Engineer: What surface does this nanobody cover on its target, the Kribbella PemK/MazF family toxin from a type II toxin-antitoxin system?

The target sequence is: MSGPTEEVPAMSLLGVPVRRPAIQTAYWMPHELYDETDDRDHPVLVVSVDEVTRMAQVVTRTSNVGAGGPRAVSHPPEPQLQLDKPGWWRVFKRHHVPWVHFADEDVDVLGKIDAKTWERVLQALTGTEGPL

The starting nanobody is: QVQLQESGGGLVQPGGSLRLSCAASGDISSIFAVGWYRQAPGHQRELVAVKLEGRKAKYTESVKGRFTISRDNARKMVYLQMNSLKPEDTAVYYCNAQTLPAILLGREEGNYWGQGTQVTVSS

Analyst: It covers a largely hydrophobic patch formed by target Leu14, Val16, Pro98, Val100 and His101, along with Arg54 and the acidic Asp104 and Asp106. The structures and binding outcomes here are all computed, not measured. Numbering runs sequentially along each chain, without an antibody scheme.

Engineer: I'm deciding whether to order G54K. Does it bind better or worse than the starting design?

Analyst: Better; predicted binding improves. Binder Gly54, in CDR2, has no stable contact, whereas lysine lies against target Glu36 and forms a salt bridge with it. A positive charge plausibly suits this acidic spot. The variant becomes the baseline, the best design so far, on which the next step builds.

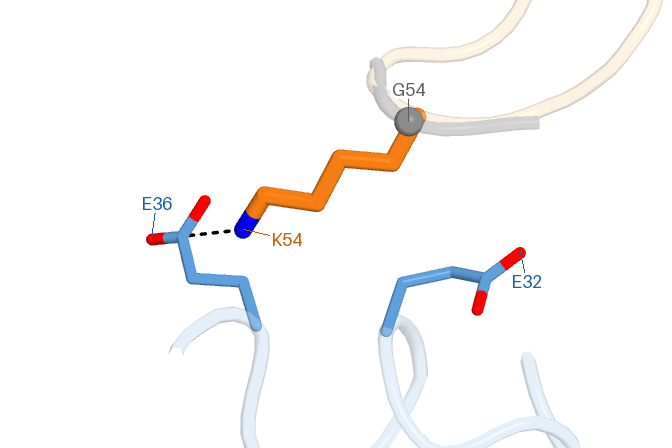
G54K is shown near target Glu32 and Glu36, with the old side chain gray, the new one orange and target residues blue. The close-ups each come from a single predicted structure, whose polar contacts are dashed; the text goes by what most predictions agree on, which may be fewer bonds.

Engineer: Does V50Y/R55A bind more tightly than that baseline?

Analyst: Yes, it is predicted to bind more tightly. Binder Val50 only grazes target Val16, while the larger tyrosine rests on Val16 and Pro17. Alanine at 55 gives up arginine's salt bridge to target Asp104 and most of its contact with Leu33, but binder Lys58 takes over the bridge and also meets target Glu105. Binder Leu52 and Lys54 lose their packing against target Val16 and Glu36, respectively. Neither replacement can take the credit alone, and both carry forward.

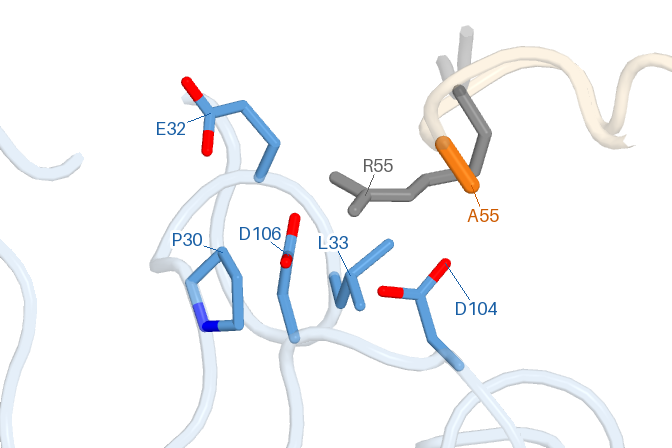
R55A is shown with target Pro30, Glu32, Leu33, Asp104 and Asp106.

Engineer: Does G106Y weaken the interaction?

Analyst: Yes, it greatly weakens the modelled interaction. Binder Gly106, in CDR3, just brushes target Leu13. Tyrosine reaches target Arg54, but the pose shifts: binder Leu104 loses its backbone hydrogen bond to Arg54, binder Leu100 leaves target Pro98, and binder Phe32 trades target His101 for Pro98. The loop may need glycine's small size or flexibility, and Gly106 stays.

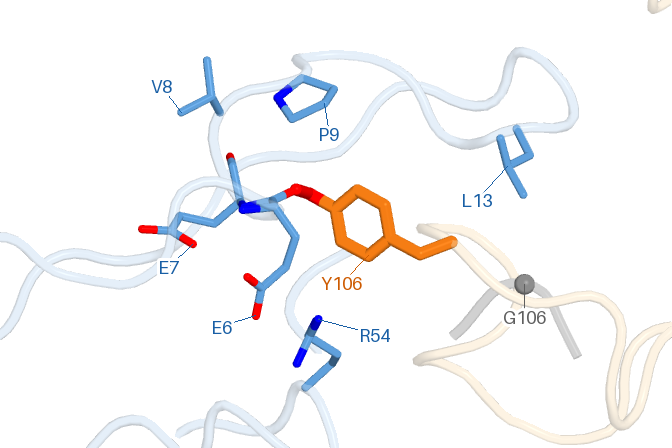
G106Y is shown with target residues including Leu13 and Arg54.

Engineer: How would you describe the impact of N111I?

Analyst: Positive, according to the prediction. Binder Asn111, in CDR3, has no lasting partner, while isoleucine settles against target Leu14. Covering more of that nonpolar side chain probably explains the gain. Ile111 joins the baseline.

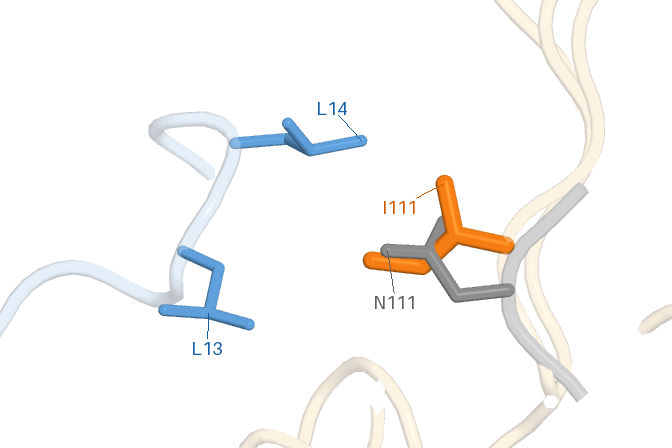
N111I is shown beside target Leu13 and Leu14.

Engineer: Which direction does binding move with L100I?

Analyst: Sharply downward in the model. Binder Leu100 sits against target Pro98, and isoleucine keeps no consistent contact. Binder Ile103 also loses target Val100. The two side chains are the same size, so branching nearer the backbone seems to spoil the fit. The baseline keeps leucine.

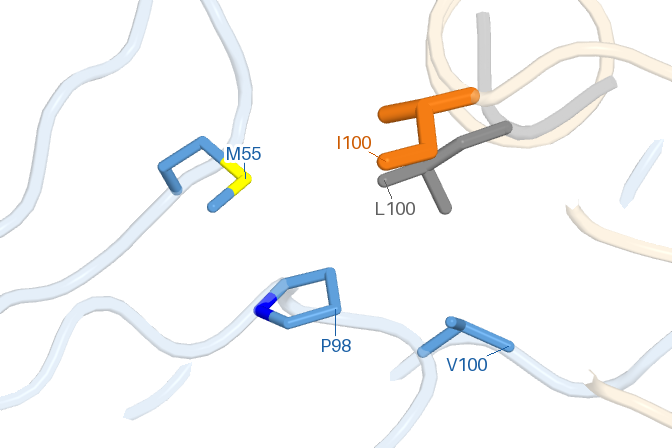
L100I is shown with target Met55, Pro98 and Val100.

Engineer: If I order L100W, should I expect better or worse binding?

Analyst: Much worse; predicted binding drops. Tryptophan also fails to hold target Pro98. Binder Phe32 and Gln98 lose target His101 and Leu14, respectively, and the backbone hydrogen bond to target Arg54 goes. New contacts with target Gly15 and Thr53 don't compensate. Both steps at this position suggest that shape matters beyond hydrophobicity, and Leu100 stays.

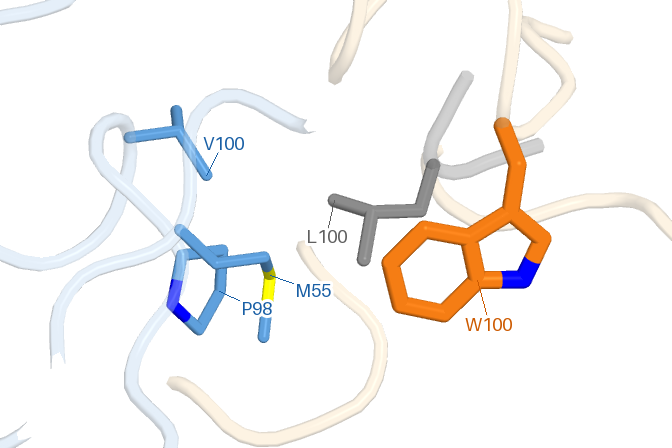
L100W is shown with target Met55, Pro98 and Val100.

Engineer: Does A55F/L104F bind more tightly than the baseline?

Analyst: No; computed binding is far weaker. In the baseline, binder Ala55 skims target Leu33 and Asp104, while binder Leu104 nestles against target Arg54, Pro98 and Val100. The variant can't be placed reliably on the target, so there are no new contacts to interpret. Either ring, or both, could be responsible, and neither is kept.

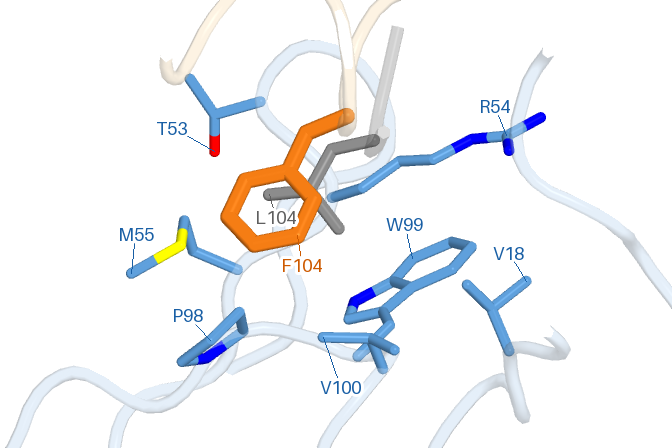
L104F is shown with target residues including Arg54, Pro98 and Val100.

Engineer: Does I103A/L105I weaken the interaction?

Analyst: Yes, the predicted weakening is large. Binder Ile103 spans target Val16 and Val100, and alanine holds neither. Isoleucine at 105 keeps leucine's contact with target Arg54 and adds Val18. The binder shifts, however, losing its backbone hydrogen bond to Arg54, its contact with target His101 and Leu100's hold on target Pro98. Lost nonpolar bulk at 103 is a plausible cause, though this step doesn't isolate it. The pair is dropped.

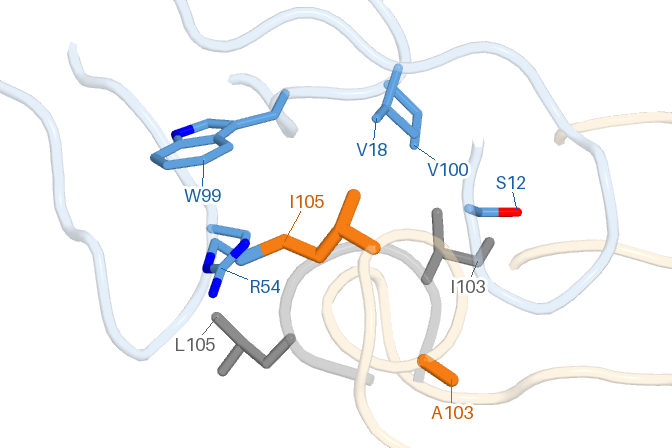
I103A/L105I is shown near target Val18, Arg54 and Val100, with the old binder laid onto the new pose.

Engineer: What impact does I103S have?

Analyst: Strongly negative, the model suggests. Small, polar serine loses both target valines. The pose moves again, giving up the same three interactions as in the previous step, despite new ones with target Ser12, Val18 and Pro98. Because this replacement comes alone, it argues more directly that binder Ile103 helps seat CDR3. Isoleucine stays.

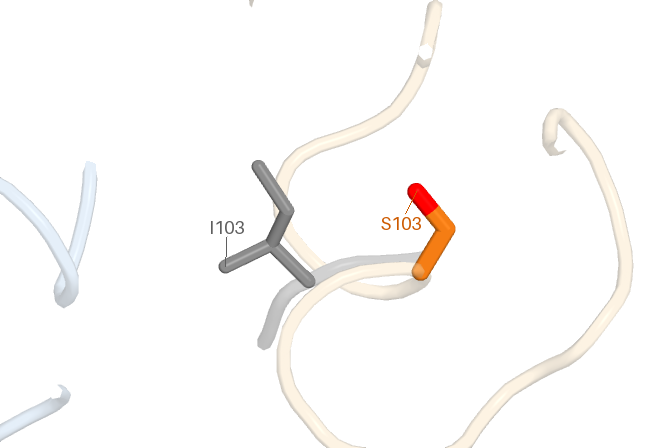
I103S is shown with the old binder laid onto the new pose and no target residue close enough to draw.

Engineer: Which way does binding move with Q98W?

Analyst: Downward, as predicted here. Binder Gln98 lies against target Leu14, and tryptophan keeps that contact while adding Val16. But binder Trp113 loses Leu14, and binder Ile103 loses target Val100. The large ring may gain its contact at its neighbours' expense. The baseline is unchanged.

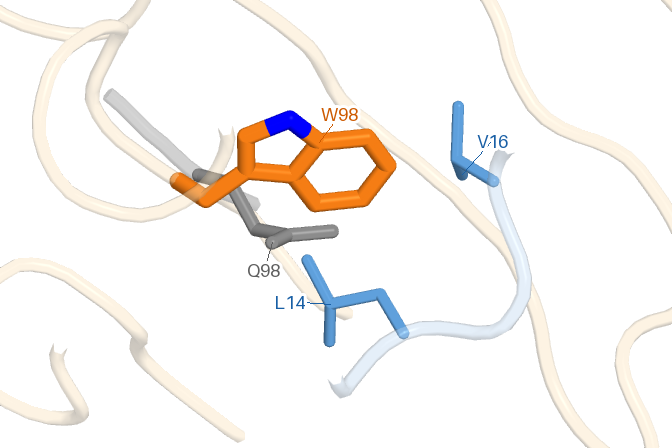
Q98W is shown beside target Leu14 and Val16.

Engineer: I'm considering ordering L52F/I103M. Is it better or worse than the baseline?

Analyst: Far worse; modelled binding drops. Phenylalanine at binder position 52 keeps leucine's contact with target Val100 and adds Val16 and His101. Methionine at 103 touches the same two valines as isoleucine. The contacts don't explain the loss, and it can't be assigned to either replacement. Neither carries forward.

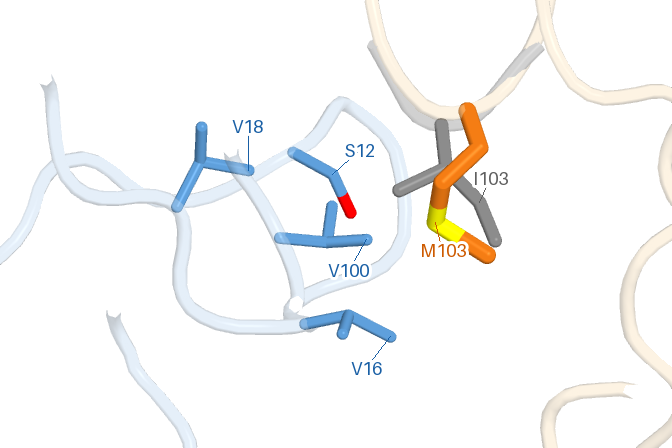
I103M is shown with target Ser12, Val16, Val18 and Val100.

Engineer: Does L104S bind the target more tightly?

Analyst: No; binding is expected to be much weaker. Serine preserves the backbone hydrogen bond to target Arg54 but loses leucine's packing against Arg54, Pro98 and Val100. Binder Ile103 also slips off Val100, although binder Phe32 picks up Pro98. The hydrogen bond appears insufficient without the nonpolar side chain, so Leu104 stays.

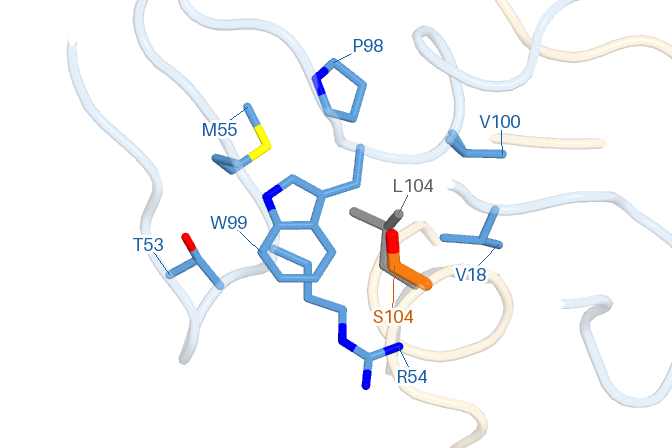
L104S is shown with target residues including Arg54, Pro98 and Val100.

Engineer: Does F32M weaken the interaction?

Analyst: Yes, severely in the prediction. Binder Phe32, in CDR1, rests on target Val100 and His101, whereas methionine only grazes His101. Binder Ile103 also loses target Val16. A flexible chain probably can't supply the ring's broad, rigid face. The baseline keeps Phe32.

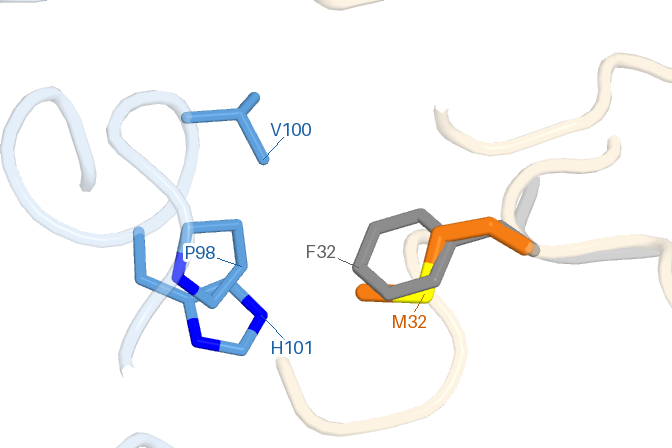
F32M is shown with target Pro98, Val100 and His101.

Engineer: How would you describe the effect of L104Y?

Analyst: Very negative, going by the model. Tyrosine keeps contact with target Arg54 and Val100, adds Val18 and Trp99, and hydrogen-bonds to the backbones of Arg19 and Val100. Yet it loses target Pro98 and the backbone hydrogen bond to Arg54, and binder Leu105 comes off Arg54 too. New contacts apparently can't replace leucine's particular fit, and tyrosine is dropped.

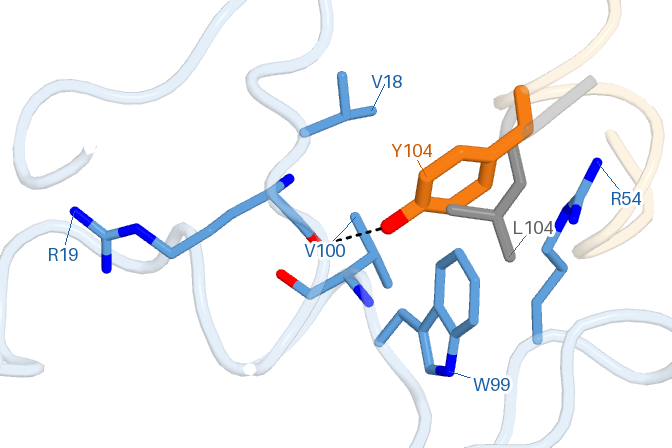
L104Y is shown with target Val18, Arg19, Arg54, Trp99 and Val100, with the old binder laid onto the new pose.

Engineer: Which direction does Y50V/K56R take binding?

Analyst: Downward, by the computation. Going back to valine at binder position 50 leaves only a glancing contact with target Val16. Arginine at 56 keeps lysine's salt bridge to target Asp106, while binder Lys58 trades its packing against target Glu105 for Pro17. Losing the ring is a plausible cause, but arginine may contribute. Neither replacement is kept.

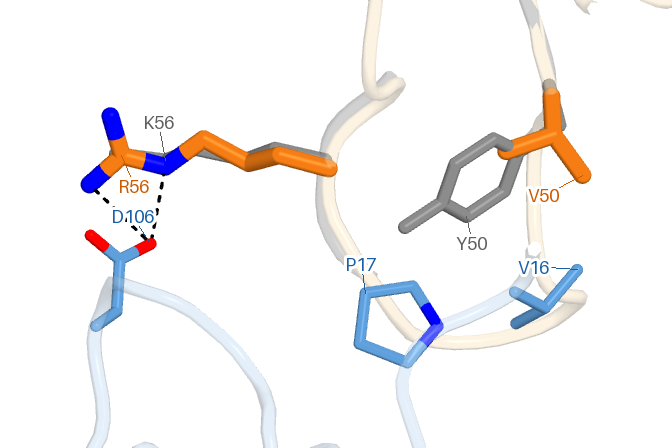
Y50V/K56R is shown with target Val16, Pro17 and Asp106.

Engineer: Would F32L be a better or worse binder to order?

Analyst: Much worse; predicted binding falls. Leucine hardly reaches target Val100 and loses His101, and binder Ile103 again leaves target Val16. Methionine and leucine are both hydrophobic, so their shared result points to a need for the ring's size and shape. Phe32 remains.

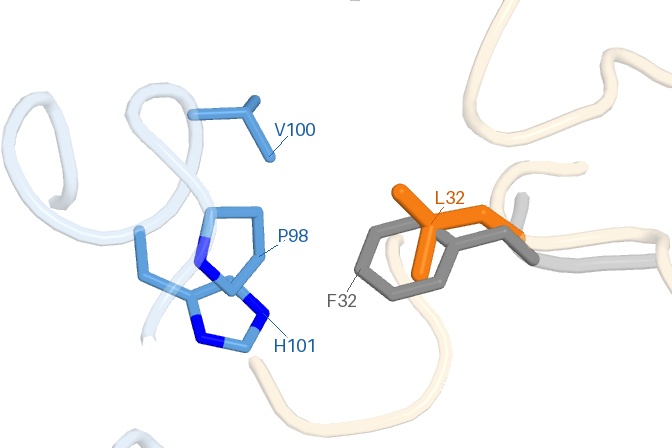
F32L is shown with target Pro98, Val100 and His101.

Engineer: Does Y50V/I111N bind more tightly than the baseline?

Analyst: No; modelled binding is weaker. Both binder positions revert to their starting residues. Valine scarcely meets target Val16, and asparagine lies against target Leu13 in place of Leu14. This agrees with the earlier gain from N111I, though it doesn't separate out tyrosine's share. The baseline stands.

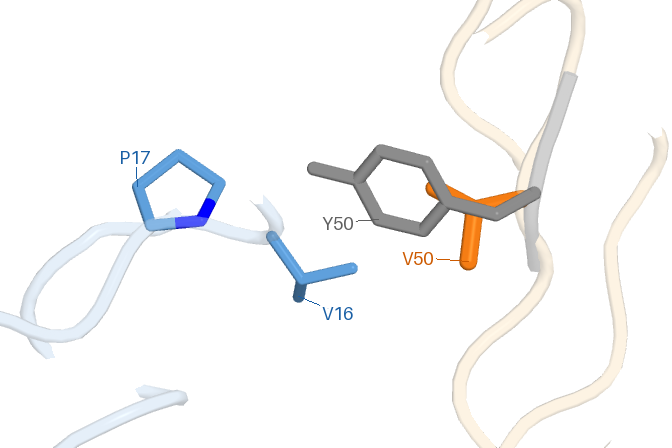
Y50V is shown beside target Val16 and Pro17.

Engineer: Does I103V weaken the interaction?

Analyst: Yes, it weakens the predicted interaction, though less than serine does. Valine, one carbon shorter than isoleucine, holds target Val100 but loses Val16, and binder Phe32 loses target His101. Isoleucine's extra reach appears useful, so it stays.

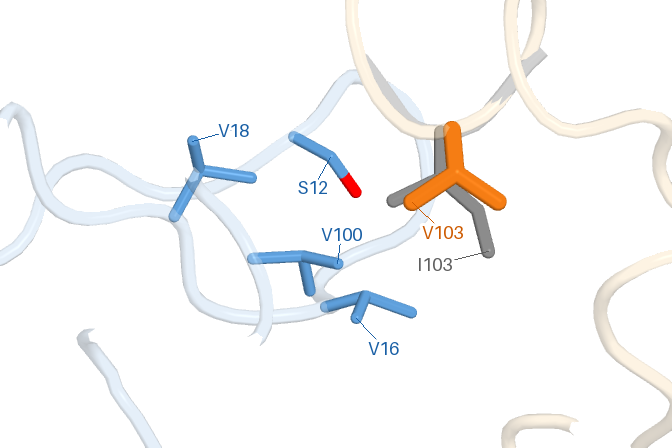
I103V is shown with target Ser12, Val16, Val18 and Val100.

Engineer: Which design comes out best overall?

Analyst: The one carrying V50Y/G54K/R55A/N111I. It is predicted to bind far better than the start, and its interface is modelled with confidence.

Its sequence is: QVQLQESGGGLVQPGGSLRLSCAASGDISSIFAVGWYRQAPGHQRELVAYKLEKAKAKYTESVKGRFTISRDNARKMVYLQMNSLKPEDTAVYYCNAQTLPAILLGREEGIYWGQGTQVTVSS

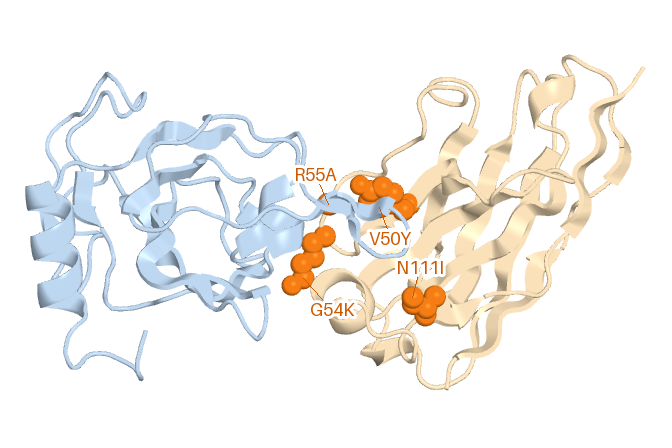
The final complex is shown with the target pale blue, the binder pale orange and side chains that differ from the start as orange spheres.

Engineer: So what does this target want from a binder?

Analyst: The predictions favor a closely fitted hydrophobic core. That means binder Phe32's ring on target Val100 and His101, binder Leu100 on target Pro98, and binder Ile103 across target Val16 and Val100. Binder Leu104 supplies both nonpolar packing and a backbone hydrogen bond to target Arg54.

Around that core, they favor covering target Leu14 with a nonpolar residue such as Ile111, and probably target Val16 with Tyr50, though that tyrosine never changes alone. Lysines in CDR2 appear to suit the acidic edge. In the final model, binder Lys56 forms a salt bridge with target Asp106, and binder Lys58 with target Asp104 and Glu105, while binder Lys54 now lies against target Glu32.

They disfavor shrinking, enlarging or rebranching the core side chains, and putting bulky rings at binder positions 98 or 106. Even a replacement that adds contacts can lower predicted binding when existing ones are lost.